# GIY-YIG domain-containing protein and a nanobody: which swaps help?

The target is a GIY-YIG domain-containing protein from *Halanaerobium saccharolyticum*, and the binder is a nanobody.

Target sequence: MNTIKIGNKTFEEWQEQWIEIGEYKNIDFSKYNKNIGIYKIILDKKVVYIGRATEYDNGGFRKRLSDYTRKSESARSYNSGKKLKQNIKNADIEIIIVGNDLAAVEITKRLEHLMIAIHWPKWNRN

Starting nanobody, the first template, numbered sequentially along the chain: QVQLQESGGGVVGPGGSLRLACAFSGRISSFRVLAWFRQTPGEERDFVAAIRNEDGPQSYGDFVEGRFTITRDNAKNTVNLQMNFLKPEDTADYYCAAIGIGPAGLLIIYWGQGTQVTVSS

A model of the two together, with the target as the first chain:
């Protein structure tokens, strides 16, 4: 069986790295202020969105994930950003921590694209 | 069981266009994702574009920036990559892949032989 490698891990090895961090409204995001990687948003036991946090020196996961509940209109995704703001409070969140430096940013981008292609979440398509 | 063969590579100037084709034979219906990757010497294969085998939604790597379009032609059993506004950074070997989910969730990947794209002035 051929594999796809991203950095030092295969896709399957990355799939083992998902961490359940709980329901969005209950998460203390300050714990992830300098961590970057990918996240998946789960509603009704279905993955509805996969995204990335890449600003390791500007809040990492904390900033990226907390932005969904801001009242200002700052989301870059048009339809998906609005759907996420409306639904995310009760969603389950999982993350893969890739790292905290520039090399981890490139791995994170590649990992996100492959995860989206494989999982094909309904809100990534807009 | 599945064979993939790329074609359409070549040499083109910056700003030019190429159309890559991936012809496949065998049982492709068990594969959920058809994709293009690219590779430069000494680097990992990097994701370019993917299309779902049955319903046609597409995804692209960030570097594509709207310049490439992946399409599926079921009648001809091909997956095509239209590449526009090519840059020197797009120079690579381009590989077609059929990707499925096997037992225990493992990926099953069939690769083509590759086709070289060279963008030079």
């Amino acid at each position: 069986m051929n594999t796809i490698k991203i950095g030092n891990k295969t896709f399957e090895e990355w799939q083992e790295q998902w961490i359940e961090i709980g329901e969005y409204k209950n998460i203390d995001f300050s714990k992830y202020n300098k961590n970057i990687g990918i996240y998946k948003i789960i509603l009704d036991k279905k993955v509805v969105y996969i995204g990335r946090a890449t600003e390791y020196d500007n809040g990492g996961f904390r900033k990226r994930l907390s932005d969904y509940t801001r009242k200002s209109e700052s989301a870059r995704s048009y339809n998906s950003g609005k759907k996420l703001k409306q639904n995310i409070k009760n969603a389950d969140i999982e993350i893969i921590i890739v790292g905290n430096d520039l090399a981890a940013v490139e791995i994170t981008k590649r990992l996100e694209h492959l995860m989206i292609a494989i999982h094909w979440p309904k809100w990534n398509r807009n | 069981q599945v064979q993939l063969q790329e074609s359409g590579g070549g040499v083109v100037g910056p700003g030019g266009s190429l159309r890559l084709a991936c012809a496949f034979s065998g049982r492709i219906s068990s594969f959920r994702v058809l994709a293009w990757f690219r590779q430069t010497p000494g680097e990992e294969r990097d994701f370019v574009a993917a299309i779902r085998n049955e319903d046609g939604p597409q995804s692209y790597g960030d570097f594509v920036e709207g310049r490439f379009t992946i399409t599926r032609d079921n009648a001809k059993n091909t997956v095509n990559l239209q590449m526009n506004f090519l840059k020197p950074e797009d120079t690579a070997d381009y590989y077609c892949a059929a990707i499925g989910i096997g037992p225990a969730g493992l990926l099953i990947i069939y690769w083509g032989q590759g086709t070289q794209v060279t963008v030079s002035s």

Structures and outcomes alike are computed here, not measured, so whether any of these designs really binds is unknown.

## CDR3 and CDR2 against the two ends of the target

In trial 1, what happens when the binder's Ile109, in CDR3, takes the swap I109N, which trades a greasy side chain for a polar one of similar size? Predicted affinity falls far below the template's, so the template stays. Ile109 rests against the target's Asn2, Thr3 and Ile4. Asn109 gives up that packing for a side-chain hydrogen bond to the backbone of Asn2, and the neighboring Leu106 loses its contact with the target's Glu12. One polar bond probably does not repay the lost hydrophobic contact.

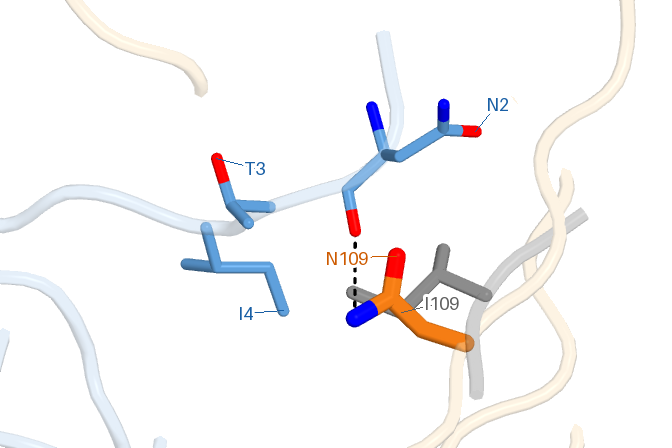
Close-up of I109N, with the old side chain in gray, the new one in orange and the target's Asn2, Thr3 and Ile4 in blue. Only one of the repeated predictions is pictured each time, with dashes for its possible hydrogen bonds; some don't hold up in repeat predictions, and the text doesn't count them.

Trial 2 pairs a swap in CDR2 with one in CDR3: P57I + I108V. Does a larger greasy residue at 57 help, alongside a slightly smaller one at 108? The pair is a far poorer predicted binder, and the template is kept. In the template, Pro57 lies against the target's Trp120 and Ile108 against its Met1. With both swaps in place, the model no longer settles on a trustworthy pose, so there are no new contacts to read, and neither swap can be singled out.

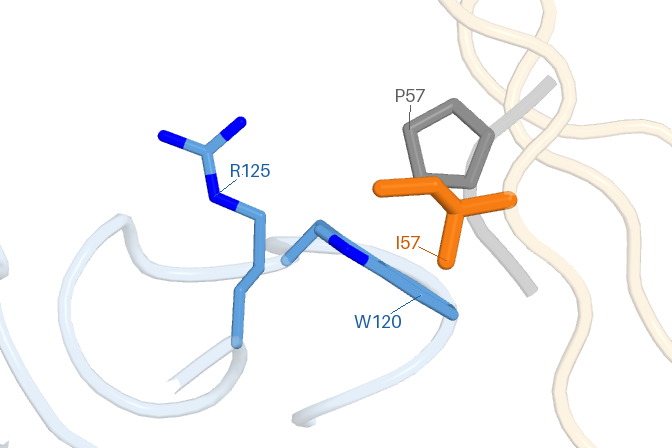
Close-up of P57I, with the target's Trp120 and Arg125 drawn.

Trial 3 also touches both loops, with R52S + L107K. Can a short polar residue replace the arginine in CDR2 while a charged one replaces the leucine in CDR3? The modelled interaction gets weaker, and the template stands. Ser52 still touches the target's Trp120. Leu107 had packed against Phe11, Glu12 and Ile118, with a backbone hydrogen bond to Glu12; Lys107 keeps only Ile118. The whole pose shifts, and the binder's Asp62 loses its salt bridge with the target's own Arg52. A charged side chain probably suits the greasy Phe11 and Ile118 poorly, but the trial does not separate the two swaps.

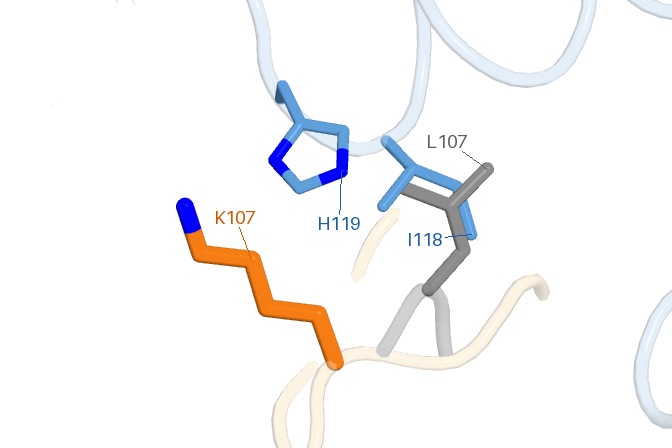
Close-up of L107K, with the old binder laid onto the new pose and the target's Ile118 and His119 drawn.

In trial 4, how does CDR3 tolerate the swap I101P? It scores far below the template, which therefore remains. Ile101 makes only slight contact with the target's Ile118, and the proline variant yields no dependable pose. So small a contact does not explain so large a fall, and the cause stays open.

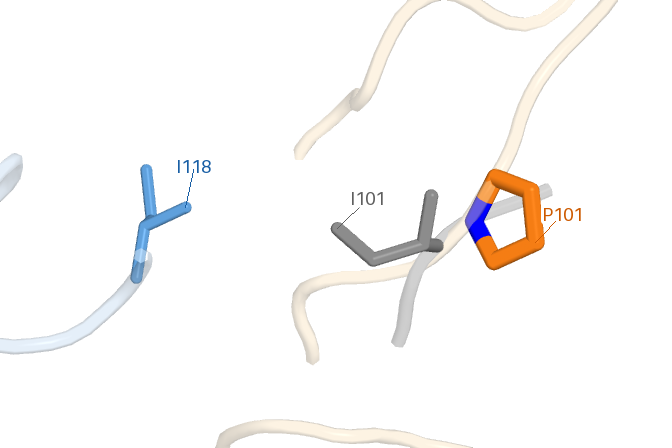
Close-up of I101P, with the target's Ile118 drawn.

## Along CDR3, from its outer edge to its base

Trial 5 combines Q58T in CDR2 with L106E in CDR3. Is it wise to put an acid at 106, where the target offers Glu12? The pair is a better predicted binder, and it becomes the new template. Thr58, like Gln58 before it, only grazes the target's Trp120. Glu106 still lies against Glu12, as Leu106 did. These contacts do not explain the gain: two acids side by side would normally be expected to repel. Credit cannot be assigned to either swap.

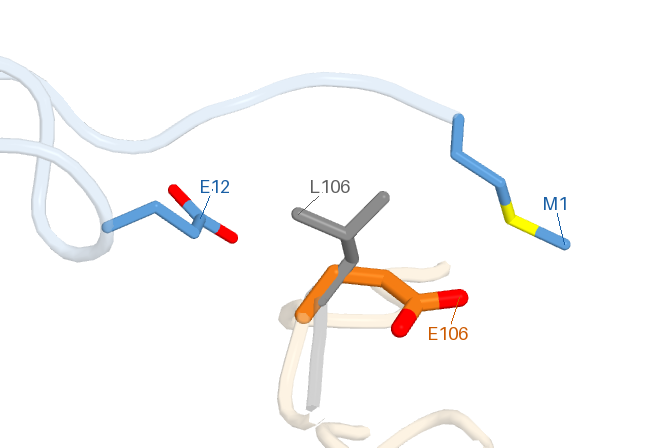
Close-up of L106E, with the target's Met1 and Glu12 drawn.

Trial 6 makes two changes in CDR3, I99M + I109Y. Does extra bulk at both positions fill the interface better? It is predicted to bind far worse, and the template is unchanged. Met99 does gain firmer contact with the target's Ile118, where Ile99 had only brushed Ile4 and Ile118. Tyr109, however, keeps Ile4 and loses Asn2 and Thr3, while Asp46 in the framework no longer packs against Arg110. Tyrosine may be too large or too polar for the place Ile109 fills, though the paired swap leaves this unproven.

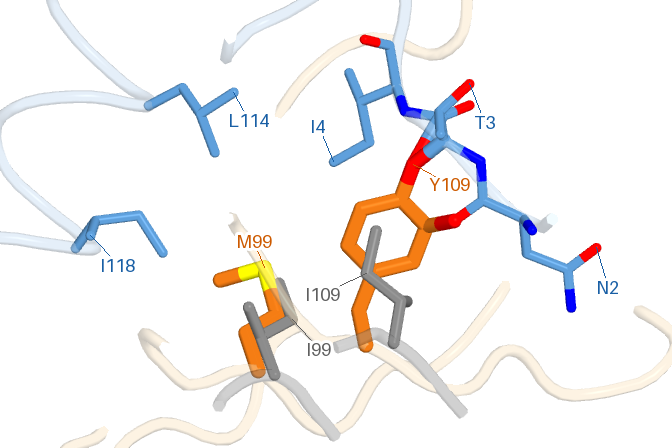
Close-up of I109Y and I99M, with the target's Asn2, Thr3, Ile4, Leu114 and Ile118 drawn.

## CDR2 beside the C-terminal helix

In trial 7, what does S59F do, replacing a small polar residue in CDR2 with a large aromatic one? Predicted affinity rises, and the variant becomes the template. Ser59 reaches only the target's Trp120. Phe59 touches Trp120 and also His113, Ile116 and Ala117, while Asp62 gains a backbone hydrogen bond to His113. The likely reason is size and greasiness: phenylalanine covers a mostly hydrophobic patch that serine is too small to reach.

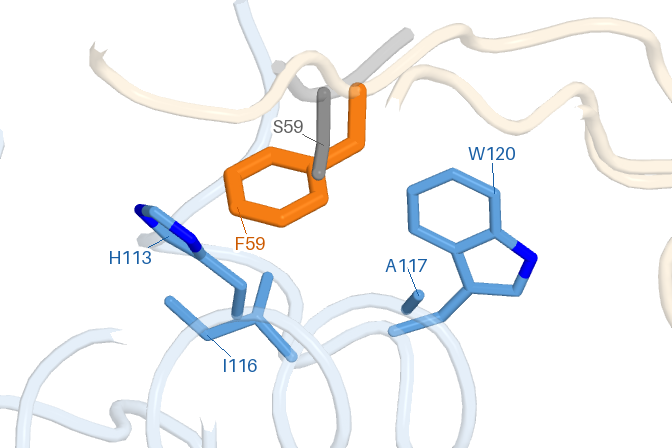
Close-up of S59F, with the target's His113, Ile116, Ala117 and Trp120 drawn.

If one aromatic ring suits position 59, does a bigger one? Trial 8 tests F59W together with L107I in CDR3. The double variant scores far below the template, so Phe59 and Leu107 stay. Phe59 had spanned His113, Ile116, Ala117 and Trp120, and Leu107 had held Phe11 and Ile118 with a backbone hydrogen bond to Glu12. No reliable pose replaces them. Tryptophan may be too bulky here, but the change at 107 could equally be to blame.

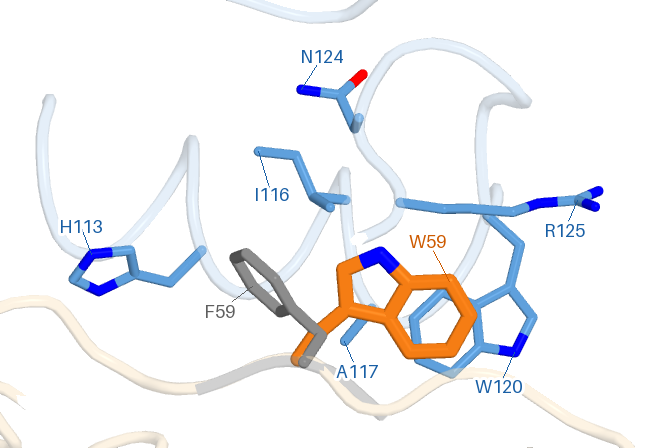
Close-up of F59W, with the variant laid onto the earlier design's pose and the target's His113, Ile116, Ala117, Trp120, Asn124 and Arg125 drawn.

Trial 9 makes the single swap R52N in CDR2. The binder's Arg52 sits near the target's Arg125, so does removing its positive charge help? No: the modelled interaction gets weaker, and Arg52 is retained. Asn52 still touches Trp120 and is free of the like charge, yet the result is poorer. Perhaps the shorter side chain covers Trp120 less well.

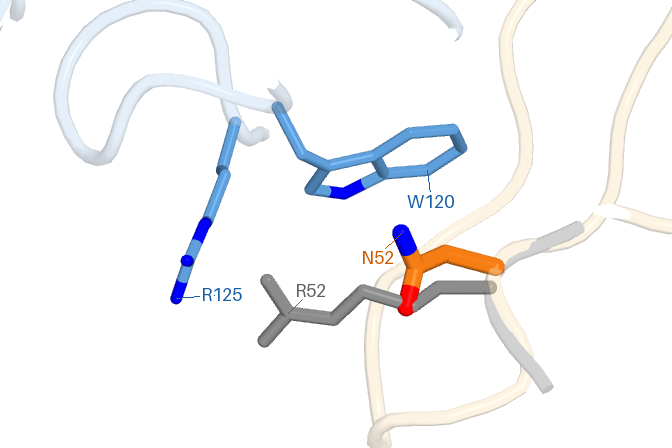
Close-up of R52N, with the target's Trp120 and Arg125 drawn.

Would an aromatic residue do better at that position? Trial 10 tries R52F + I109S, the second swap being in CDR3. It is a far poorer predicted binder, and the template holds. Arg52's contact with Trp120 and Ile109's contacts with Asn2, Thr3 and Ile4 have no confident replacement in the model. Serine is small and polar where isoleucine had been greasy, which may contribute, but the effect of Phe52 cannot be isolated.

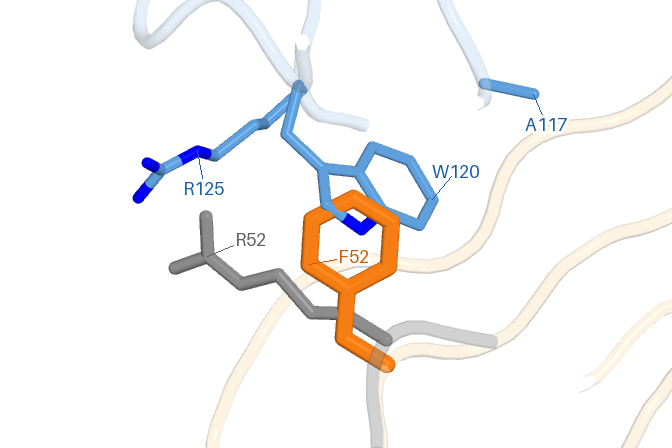
Close-up of R52F, with the variant laid onto the earlier design's pose and the target's Ala117, Trp120 and Arg125 drawn.

## CDR3 beside the target's N-terminus

Trial 11 returns to CDR3 with I109H alone. Can a ring that also forms hydrogen bonds serve here? Predicted affinity falls steeply, and Ile109 stays in the template. His109 packs against Asn2 and its side chain bonds to that residue's backbone, but contact with Thr3 and Ile4 is gone. Elsewhere Ile101 gains contact with Ile118, while Asp62 loses its side-chain hydrogen bond to His113. As with asparagine, the polar bond seems a poor exchange for greasy contact.

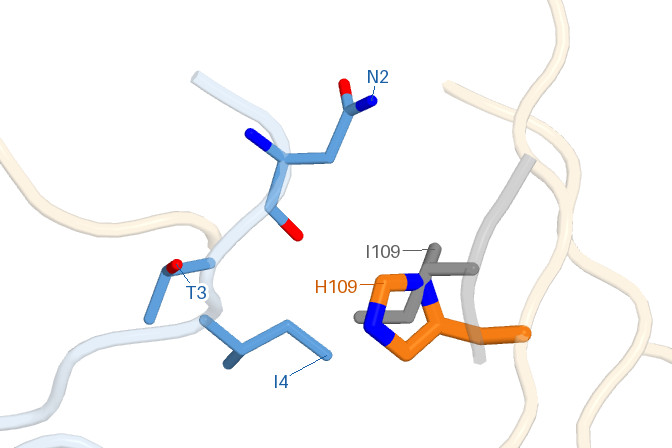
Close-up of I109H, with the target's Asn2, Thr3 and Ile4 drawn.

## CDR2 and the target's C-terminal tail

In trial 12, does T58I, a greasier residue in CDR2, make more of the nearby Trp120? It is predicted to bind far worse, and Thr58 remains. Thr58 had only grazed Trp120, and Ile58 makes no lasting contact at all. Val33 gains Ile118, and Arg52 gains a side-chain hydrogen bond to the backbone of Ala117. Against that, three framework contacts go: Glu44 with Ile6, Asp46 with Arg110, and Phe47 with Ala117. Those losses fit the fall, though why this swap causes them is unclear.

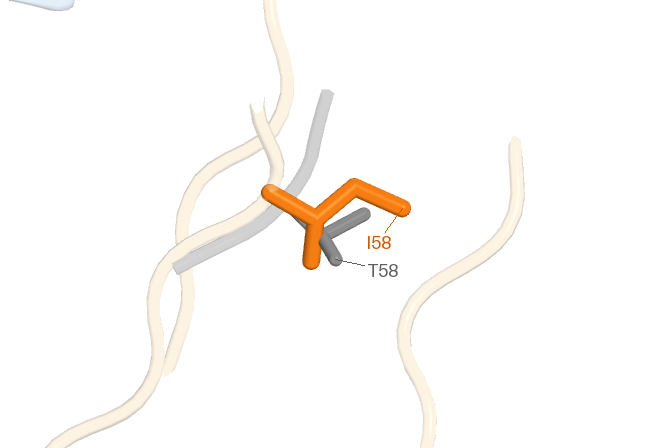
Close-up of T58I, with the old binder laid onto the new pose and no target residue close enough to be drawn.

What if the same side chain is removed instead, as T58G does in trial 13? The variant scores level with the template, which is kept. Gly58 grazes Trp120 much as Thr58 did, and Arg52 no longer sits close to the target's Arg125. The threonine side chain apparently contributes little.

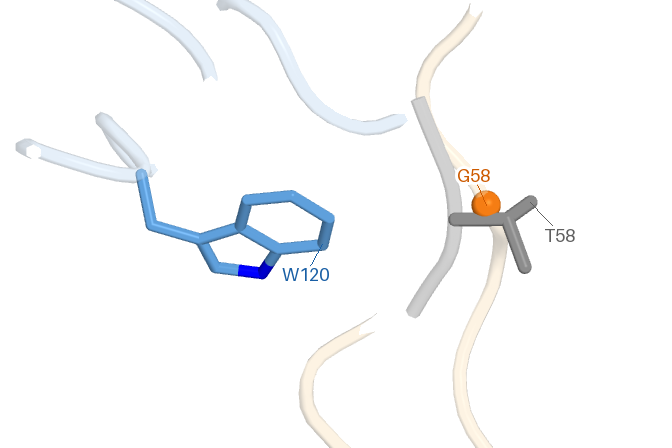
Close-up of T58G, with the target's Trp120 drawn.

Trial 14 makes the swap P57R in CDR2. Is a long, positively charged residue welcome near the target's Lys122 and Arg125? It is a better predicted binder, and the new template. Pro57 had only skimmed Trp120. Arg57 packs against it, and its side chain forms hydrogen bonds to the backbone of Trp120, Pro121 and Asn124. Val33 also gains contact with Trp120. Arginine's length and polarity probably let it use this backbone despite the positive charges nearby.

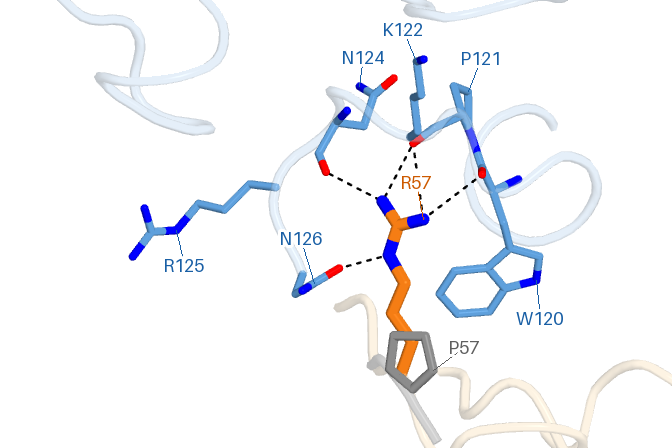
Close-up of P57R, with the target's Trp120, Pro121, Lys122, Asn124, Arg125 and Asn126 drawn.

Can a smaller polar residue do the same job? Trial 15 tests R57S + G102T, the second swap lying in CDR3. The modelled interaction gets far weaker, and Arg57 stays. Ser57 keeps one hydrogen bond to Trp120 in place of the three backbone partners and the packing. Asp55 gains a salt bridge with Arg125, and Thr58 a backbone bond with Asn126, but Phe59 loses Ala117, Ile99 loses Ile118, and Asp62 loses its side-chain bond to His113. Serine is probably too short to replace arginine; residue 102 has no steady target contact before or after, though its swap may still matter.

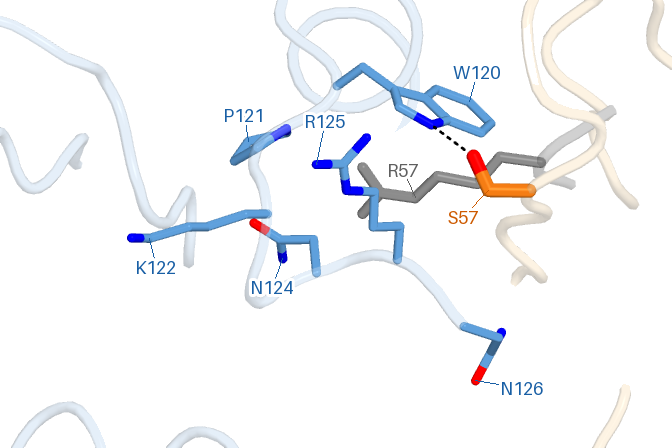
Close-up of R57S, with the target's Trp120, Pro121, Lys122, Asn124, Arg125 and Asn126 drawn.

The best design overall is the template from trial 14, which carries Q58T, L106E, S59F and P57R and is a far better predicted binder than the start.

Final nanobody: QVQLQESGGGVVGPGGSLRLACAFSGRISSFRVLAWFRQTPGEERDFVAAIRNEDGRTFYGDFVEGRFTITRDNAKNTVNLQMNFLKPEDTADYYCAAIGIGPAGELIIYWGQGTQVTVSS

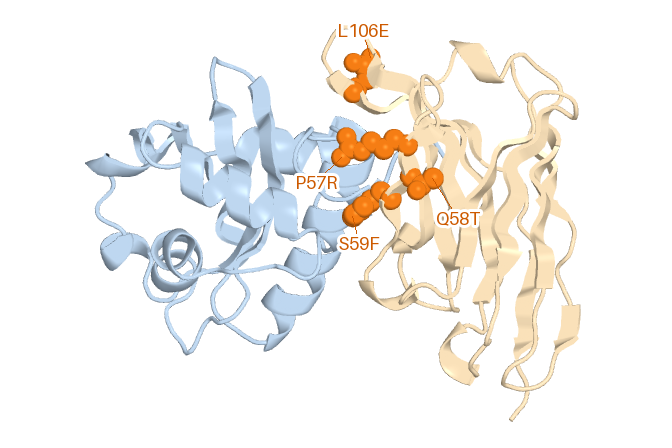
The whole final complex, with the target in pale blue, the binder in pale orange and the side chains that differ from the start as orange spheres.

## What this target wants from a binder

The predictions favor a greasy residue at 109, against Asn2, Thr3 and Ile4. Isoleucine outscores every replacement tried: asparagine and histidine fail alone, tyrosine and serine in pairs. Nearby, Leu107 is best kept for Phe11, Ile118 and Glu12, though lysine and isoleucine were tried there only alongside other swaps.

Around Trp120, the predictions favor phenylalanine at 59, for its broad greasy contact, and arginine at 57, for its reach to the tail's backbone. Arg52 also looks worth keeping, since asparagine alone weakens the prediction. Position 58 accepts threonine or glycine but not isoleucine. Glu106 belongs to a winning pair, so its own value is uncertain.

In the framework, Glu44 and Asp46 form salt bridges with the target's Arg110, and Asp62 with its Arg52, so acids seem suited there, although none of these was varied. What the predictions advise against is polar residues at 109, proline at 101, and trading a side chain that covers the surface well for a single hydrogen bond.